Designing a nanobody against DNA polymerase III subunit beta

The target is DNA polymerase III subunit beta from Magnetobacterium: MLQGIDIRPEYLRTLKTLLRRHAPKAEVWAYGSRVSDGGHDSSDLDIVLRSPDDLDRPQENLLTLKEILSESELPIIIDVLDWARVPEAFQREISKDYVIIQSPEAEDSLKQLPETLMS

The starting nanobody, numbered sequentially rather than by an antibody scheme: QVQLVESGGGLAKPGGSLRLSCVATGTINGFPREGWYRQAPGKDRELVAEINPPGYINYADSVKGRFTISRDDAKNAVYLQMSDLKSEDTAVYYCNIVLQEDDDDYIGNERYWGQGTRVTVSS

Backbone model:
């Protein structure tokens, strides 16, 4: 049985493009109601950014990413957290039910990330 | 479909060690997340350790430094090395594989569970 993220395909594509462009080295999880159940068009989409090579390292681009997402054409609120800054108890709650939206790219892959091919 | 077979559970004394094994059979599409969960009597099932693509590892804080998850691709197997065992580690341990389908239009999970292997830590 597939348990999928509750988001319109066009919004998902836009979100993936913005994350790849502005936070390419982050692992990004989606969690919360849009992943577990009970999501709806007005629900926030909850995401958390992680540094898999060092989970204690804070994300330096978080504020910029939040601004980019809020100024985008996405008609839903994207609530962005930093794994390194959330309490351990919340990390455990997030880990119960999530999907991975983005895995980090290798350094060479980032050099080959053409913006026109991603749209 | 995917079938998971756990082994390696048993009785251990405090401070002892056990190694759990999980072998997956069947057709696997995509790159799976693989892990171990446990459920103690009267408690909810909880994550113990998980390997995410492309091999990043997540541990519950209660087992960090004592348990190690690893994978053997050739055998299609996942292991949990448990050291410095404590009575609170007593539980049924379940192997879990999550296959994520991810394309531009959809992201979704399909979960597979083993039947569990019992670990008892007592004097």

All structures and binding outcomes here come from prediction, not measurement.

1. What does D104E do for binding? It has essentially no predicted effect. In the binder's CDR3 loop, D104 rests against target R13, while the longer glutamate keeps the negative charge but only grazes target P9, L12, R13 and K16. The starting design remains the running best.

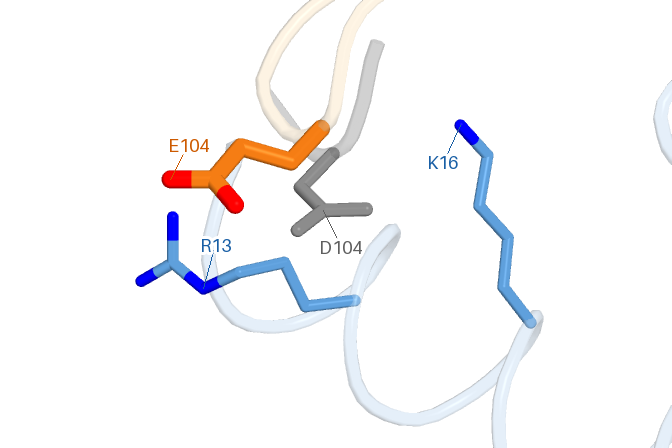
D104E beside target R13 and K16, with the old side chain gray, the new one orange and target residues blue. Here and below, any dashes link polar atoms that lie close in one sampled model; a bond that most other predictions lack is treated as absent in the text.

2. How does P53I/E101D/D104L/Y106G affect the interaction? It is predicted to loosen it. The variant cannot be placed reliably, so only the old contacts offer clues. Glycine removes the Y106 ring that lies against target L2 and G4, and leucine removes a negative charge beside target R13. Either could contribute, and the set is dropped.

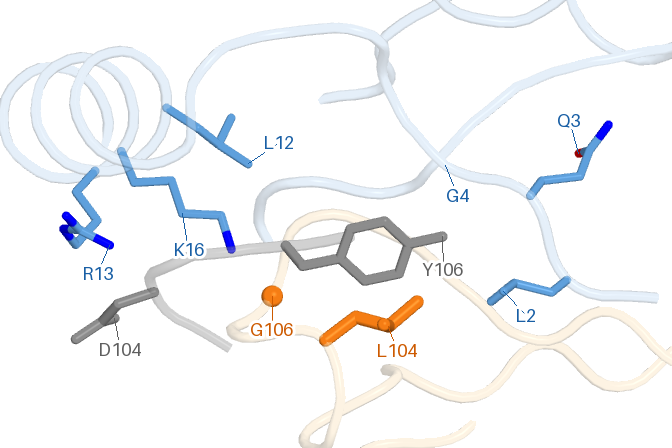
Y106G/D104L with target L2, G4, R13 and K16.

3. Would binding suffer with P32L/Y56F/I107V/N109K? No, predicted binding improves, and this becomes the running best. The binder shifts on the target. In CDR1, L32 gains a backbone hydrogen bond to target Y98 and nestles against Y98, V99 and I100, while binder R33 lets go of Y98. In CDR2, the ring at 56 moves from target P52 and P104 to W83, E88, Q91 and R92. In CDR3, the smaller V107 touches less of the target but keeps its backbone bond to target I5, and K109 adds a salt bridge to target D97. The new nonpolar contact and charge pair plausibly help, though no replacement is tested alone.

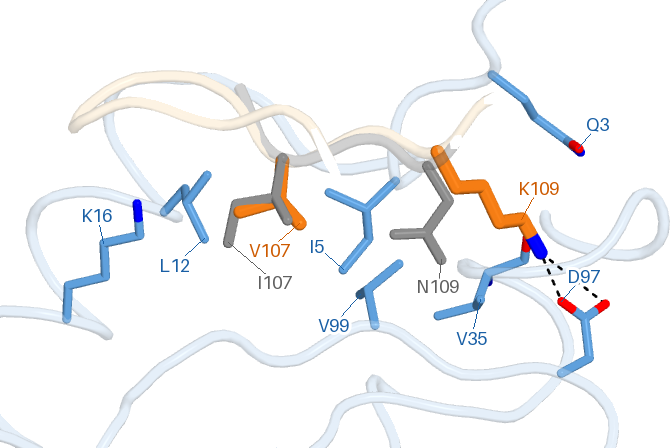
I107V/N109K with target Q3, I5, D97 and V99.

4. Does Q100K/D105E/Y106F enhance binding? No, predicted binding falls sharply, and the running best stays. Beforehand, binder Q100 and Y106 hydrogen-bond to the target backbone at I100 and G4, and binder D105 pairs with target R13. Changing charge, reach and a hydroxyl together may upset these polar contacts, but there is no trustworthy model of the new complex.

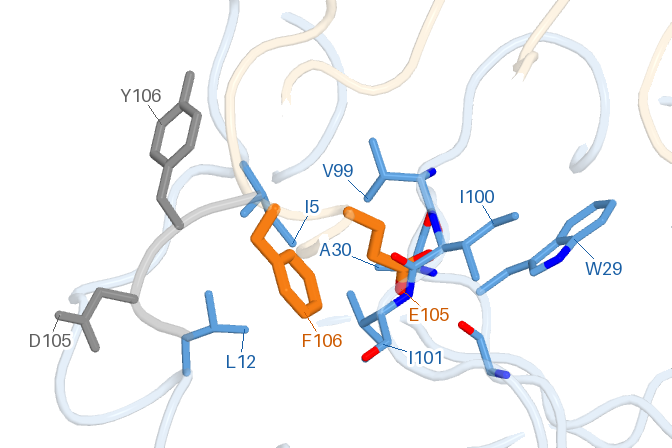
Y106F/D105E laid onto the earlier design's pose, with target I5, L12, V99 and I101.

5. Does P53R/Q100N/G108Y make the binder stick better? Yes, it is predicted to, and all three are carried forward. Where P53 only skims target Y98, R53 forms a salt bridge with target E27 and lies along W29 and I100, although it also nears the target's positive R50. The shorter N100 keeps the hydrogen bond to target I100, and Y108 makes only glancing contact. Binder D102 also gains a salt bridge to target K16. The arginine is a plausible contributor, but its share cannot be separated.

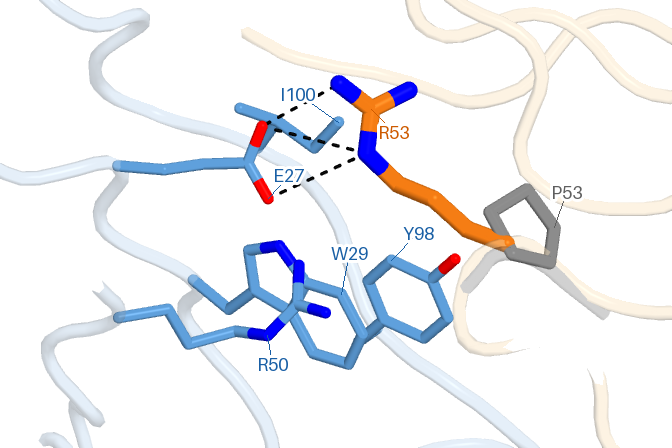
P53R with target E27, W29, R50 and I100.

6. Is G30I beneficial, detrimental or neutral? It is beneficial for predicted binding and joins the running best. Glycine at this CDR1 position makes no lasting contact, whereas isoleucine reaches target I100. As the only replacement, it earns the credit, probably because it covers more of a nonpolar side chain that binder L32 and R53 already touch.

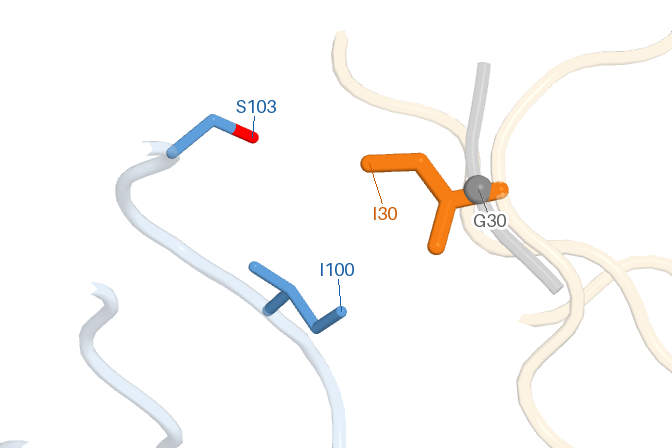
G30I with target I100 and S103.

7. What does I30S/L32S/V107I do for binding? It badly impairs predicted binding and is discarded. No dependable pose emerges. Small polar serines would give up the nonpolar contacts of I30 and L32 around target Y98 and I100, a likely cost, though the return to isoleucine beside target V99 and I101 may also matter.

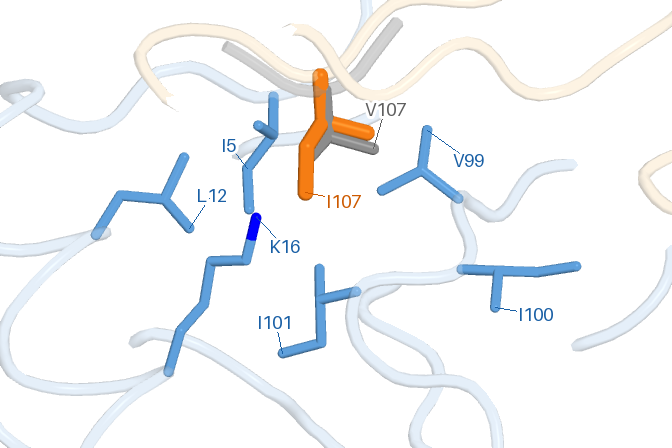
V107I with target I5, V99 and I101.

8. How does N52F/R53Q/N100Y/D104E affect the interaction? The modelled interaction loosens greatly, and the running best stands. Glutamine cannot keep R53's salt bridge to target E27, and a bulky tyrosine may not reproduce N100's hydrogen bond to target I100. Both are inferences from the old contacts, since the variant's position is uncertain.

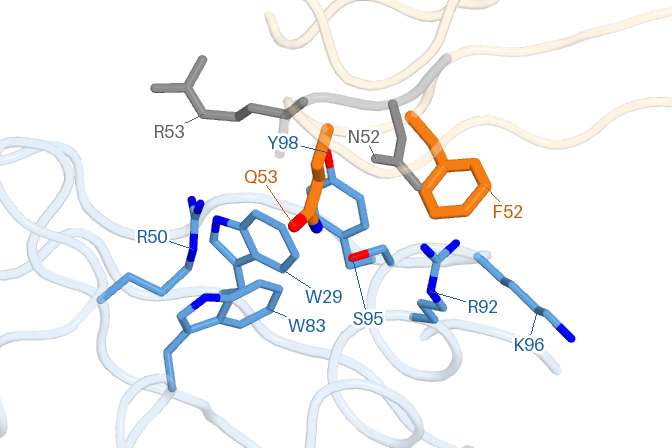
R53Q/N52F laid onto the earlier design's pose, with target W29, R50, S95 and Y98.

9. Would binding suffer with L32F/D105E/Y108W? Yes, predicted binding suffers severely, so none is kept. F32 still touches target Y98 but loses leucine's backbone bond to it and the contact with target I100. E105 retains the salt bridge to target R13, and the ring at 108 trades target L2 for M1. CDR2 also loses target W83 and E88, suggesting that the disturbance spreads across the interface.

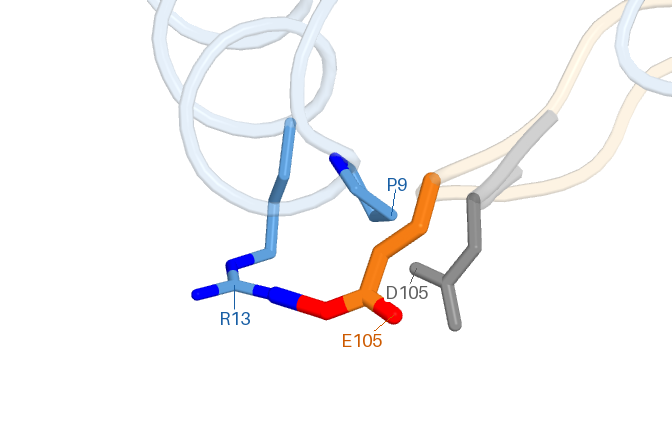
D105E with target P9 and R13.

10. Does D105Y/V107Y/Y108F enhance binding? No, it greatly reduces predicted binding and is set aside. Y105 touches target R13 without aspartate's salt bridge. Y107 hydrogen-bonds to target K16 and I101 but loses the backbone bond to I5, while binder D102 loses its pairing with K16. F108 stays against target L2. The new bonds apparently cannot repay the lost charge and backbone pairing.

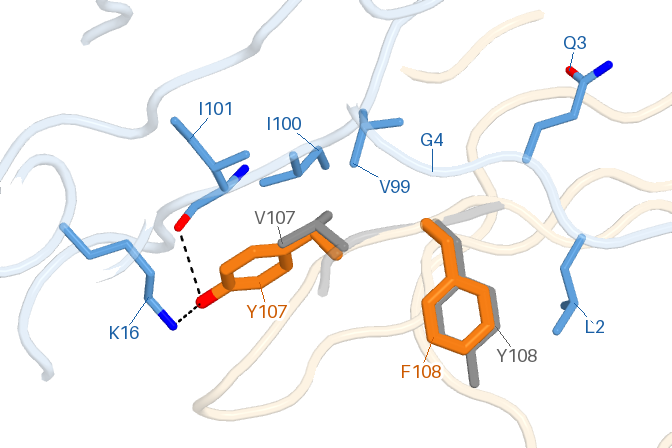
V107Y/Y108F with target L2, K16, V99 and I101.

11. Does F56L/N100L/D102N/V107I make the binder stick better? No, it is expected to bind far worse, and the running best is unchanged. The new contacts cannot be read with confidence. Possible costs are the loss of the ring beside target W83, the amide beside target I100 and the charge paired with target K16.

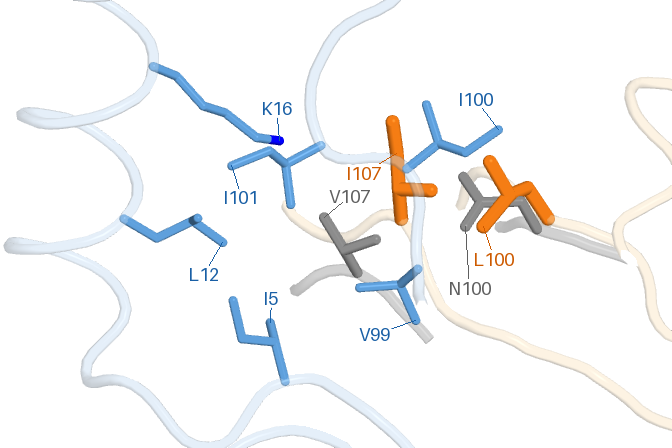
V107I/N100L laid onto the earlier design's pose, with target I5, V99, I100 and I101.

12. Is L32V/F56L/I57V/Y106K beneficial, detrimental or neutral? It is strongly detrimental in the prediction and is not kept. V32 holds target Y98 but no longer reaches I100. L56 merely brushes target R92, where phenylalanine spans W83, E88, Q91 and R92. V57 loses a faint contact, and K106 leaves target G4. Smaller side chains at 32 and 56 seem to leave their patches poorly covered.

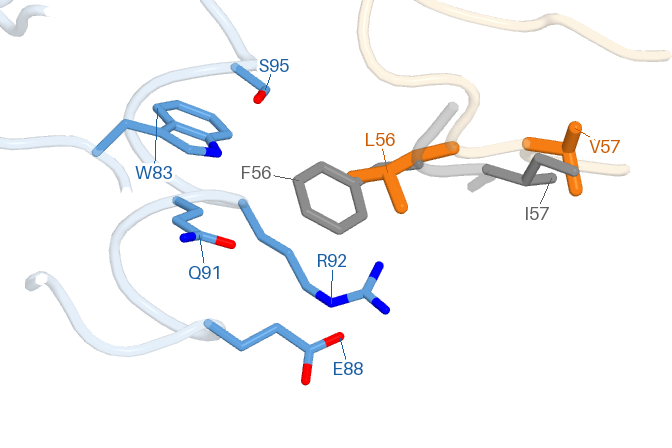
F56L/I57V with target W83, E88, Q91 and R92.

13. What does R53V/N100L/K109Q do for binding? It severely impairs computed binding, so the running best remains. No reliable complex is found, but the set removes the positive partners of target E27 and D97, along with the amide beside target I100. Any of these losses could contribute.

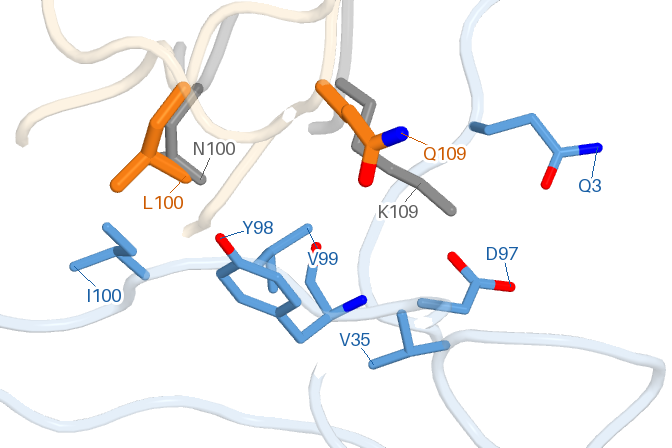
K109Q/N100L laid onto the earlier design's pose, with target Q3, D97, V99 and I100.

14. How does P54M/N100I/K109L affect the interaction? It is predicted to loosen it drastically and is dropped. In the running best, P54 sits against target W29 and W83, N100 bonds to the target backbone, and K109 pairs with target D97. Methionine lacks proline's rigidity, and the other two new side chains cannot make polar bonds. With no settled pose, these explanations remain tentative.

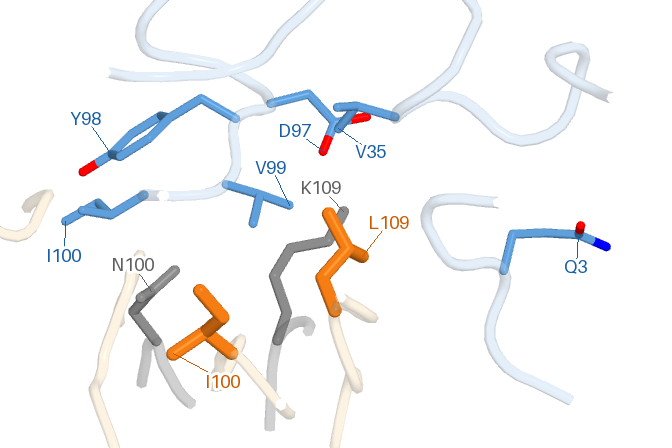
K109L/N100I with target Q3, D97, V99 and I100.

15. Would binding suffer with L32Y/I57M/D102G/Y106S? Yes, predicted binding suffers heavily, and the running best holds. Like phenylalanine in step 9, Y32 touches target Y98 without the backbone bond or the I100 contact, and CDR2 again loses target W83 and E88. G102 gives up the salt bridge to target K16, and a new backbone bond from S106 to that lysine appears insufficient to make up for these losses.

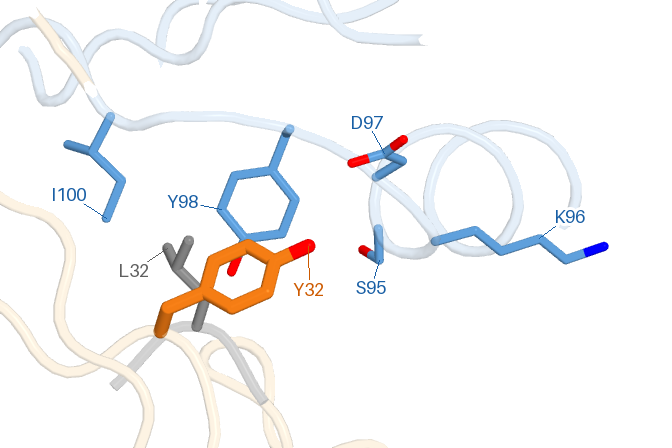
L32Y with target D97, Y98 and I100.

16. Does N29D enhance binding? No, predicted binding is about the same, and the replacement is not adopted. Neither side chain at this CDR1 position stays in contact with the target, which probably explains the indifference. Binder E110 picks up a contact with target L2 to no clear benefit.

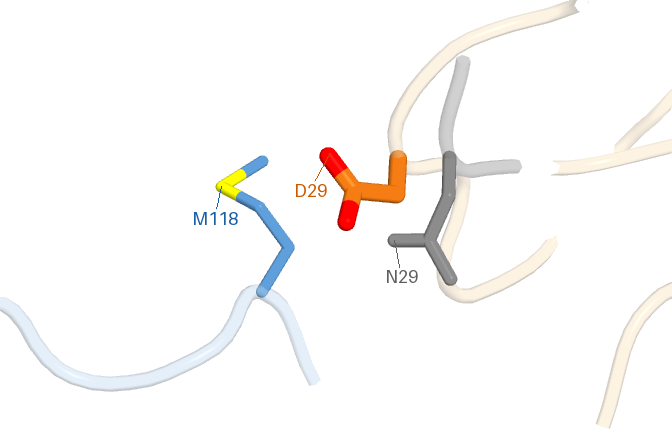
N29D with target M118.

The best design overall comes from step 6 and carries G30I/P32L/P53R/Y56F/Q100N/I107V/G108Y/N109K. Its interface is modelled with confidence, and it is predicted to bind far better than the start: QVQLVESGGGLAKPGGSLRLSCVATGTINIFLREGWYRQAPGKDRELVAEINRPGFINYADSVKGRFTISRDDAKNAVYLQMSDLKSEDTAVYYCNIVLNEDDDDYVYKERYWGQGTRVTVSS

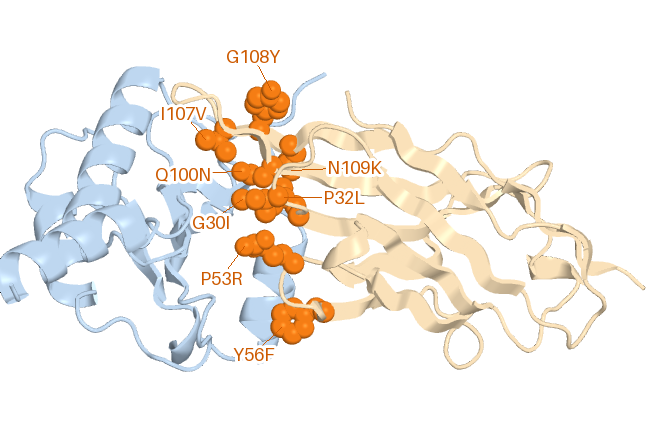
The whole final complex, with the target pale blue, the binder pale orange and side chains that differ from the start as orange spheres.

The predictions favor nonpolar cover over target Y98 and I100, supplied by binder I30 and L32. Only the benefit of I30 is shown in isolation; the other preferences are inferred from grouped replacements. In CDR2, they favor the aromatic F56 against target W83, E88, Q91 and R92, with the compact P54 against target W29 and W83.

They also favor complementary charges: binder R53 and K109 opposite target E27 and D97, and binder D102 and D105 opposite target K16 and R13. Binder V107 and K109 pair backbone to backbone with target I5 and Q3, and an amide side chain at binder position 100 suits the backbone of target I100.

The predictions argue against sets that neutralize those charges, swap L32 for an aromatic or smaller residue, shrink F56, put tyrosine at 107, replace Y106 or remove the amide at 100. Mild changes at binder positions 29 and 104 bring no predicted gain.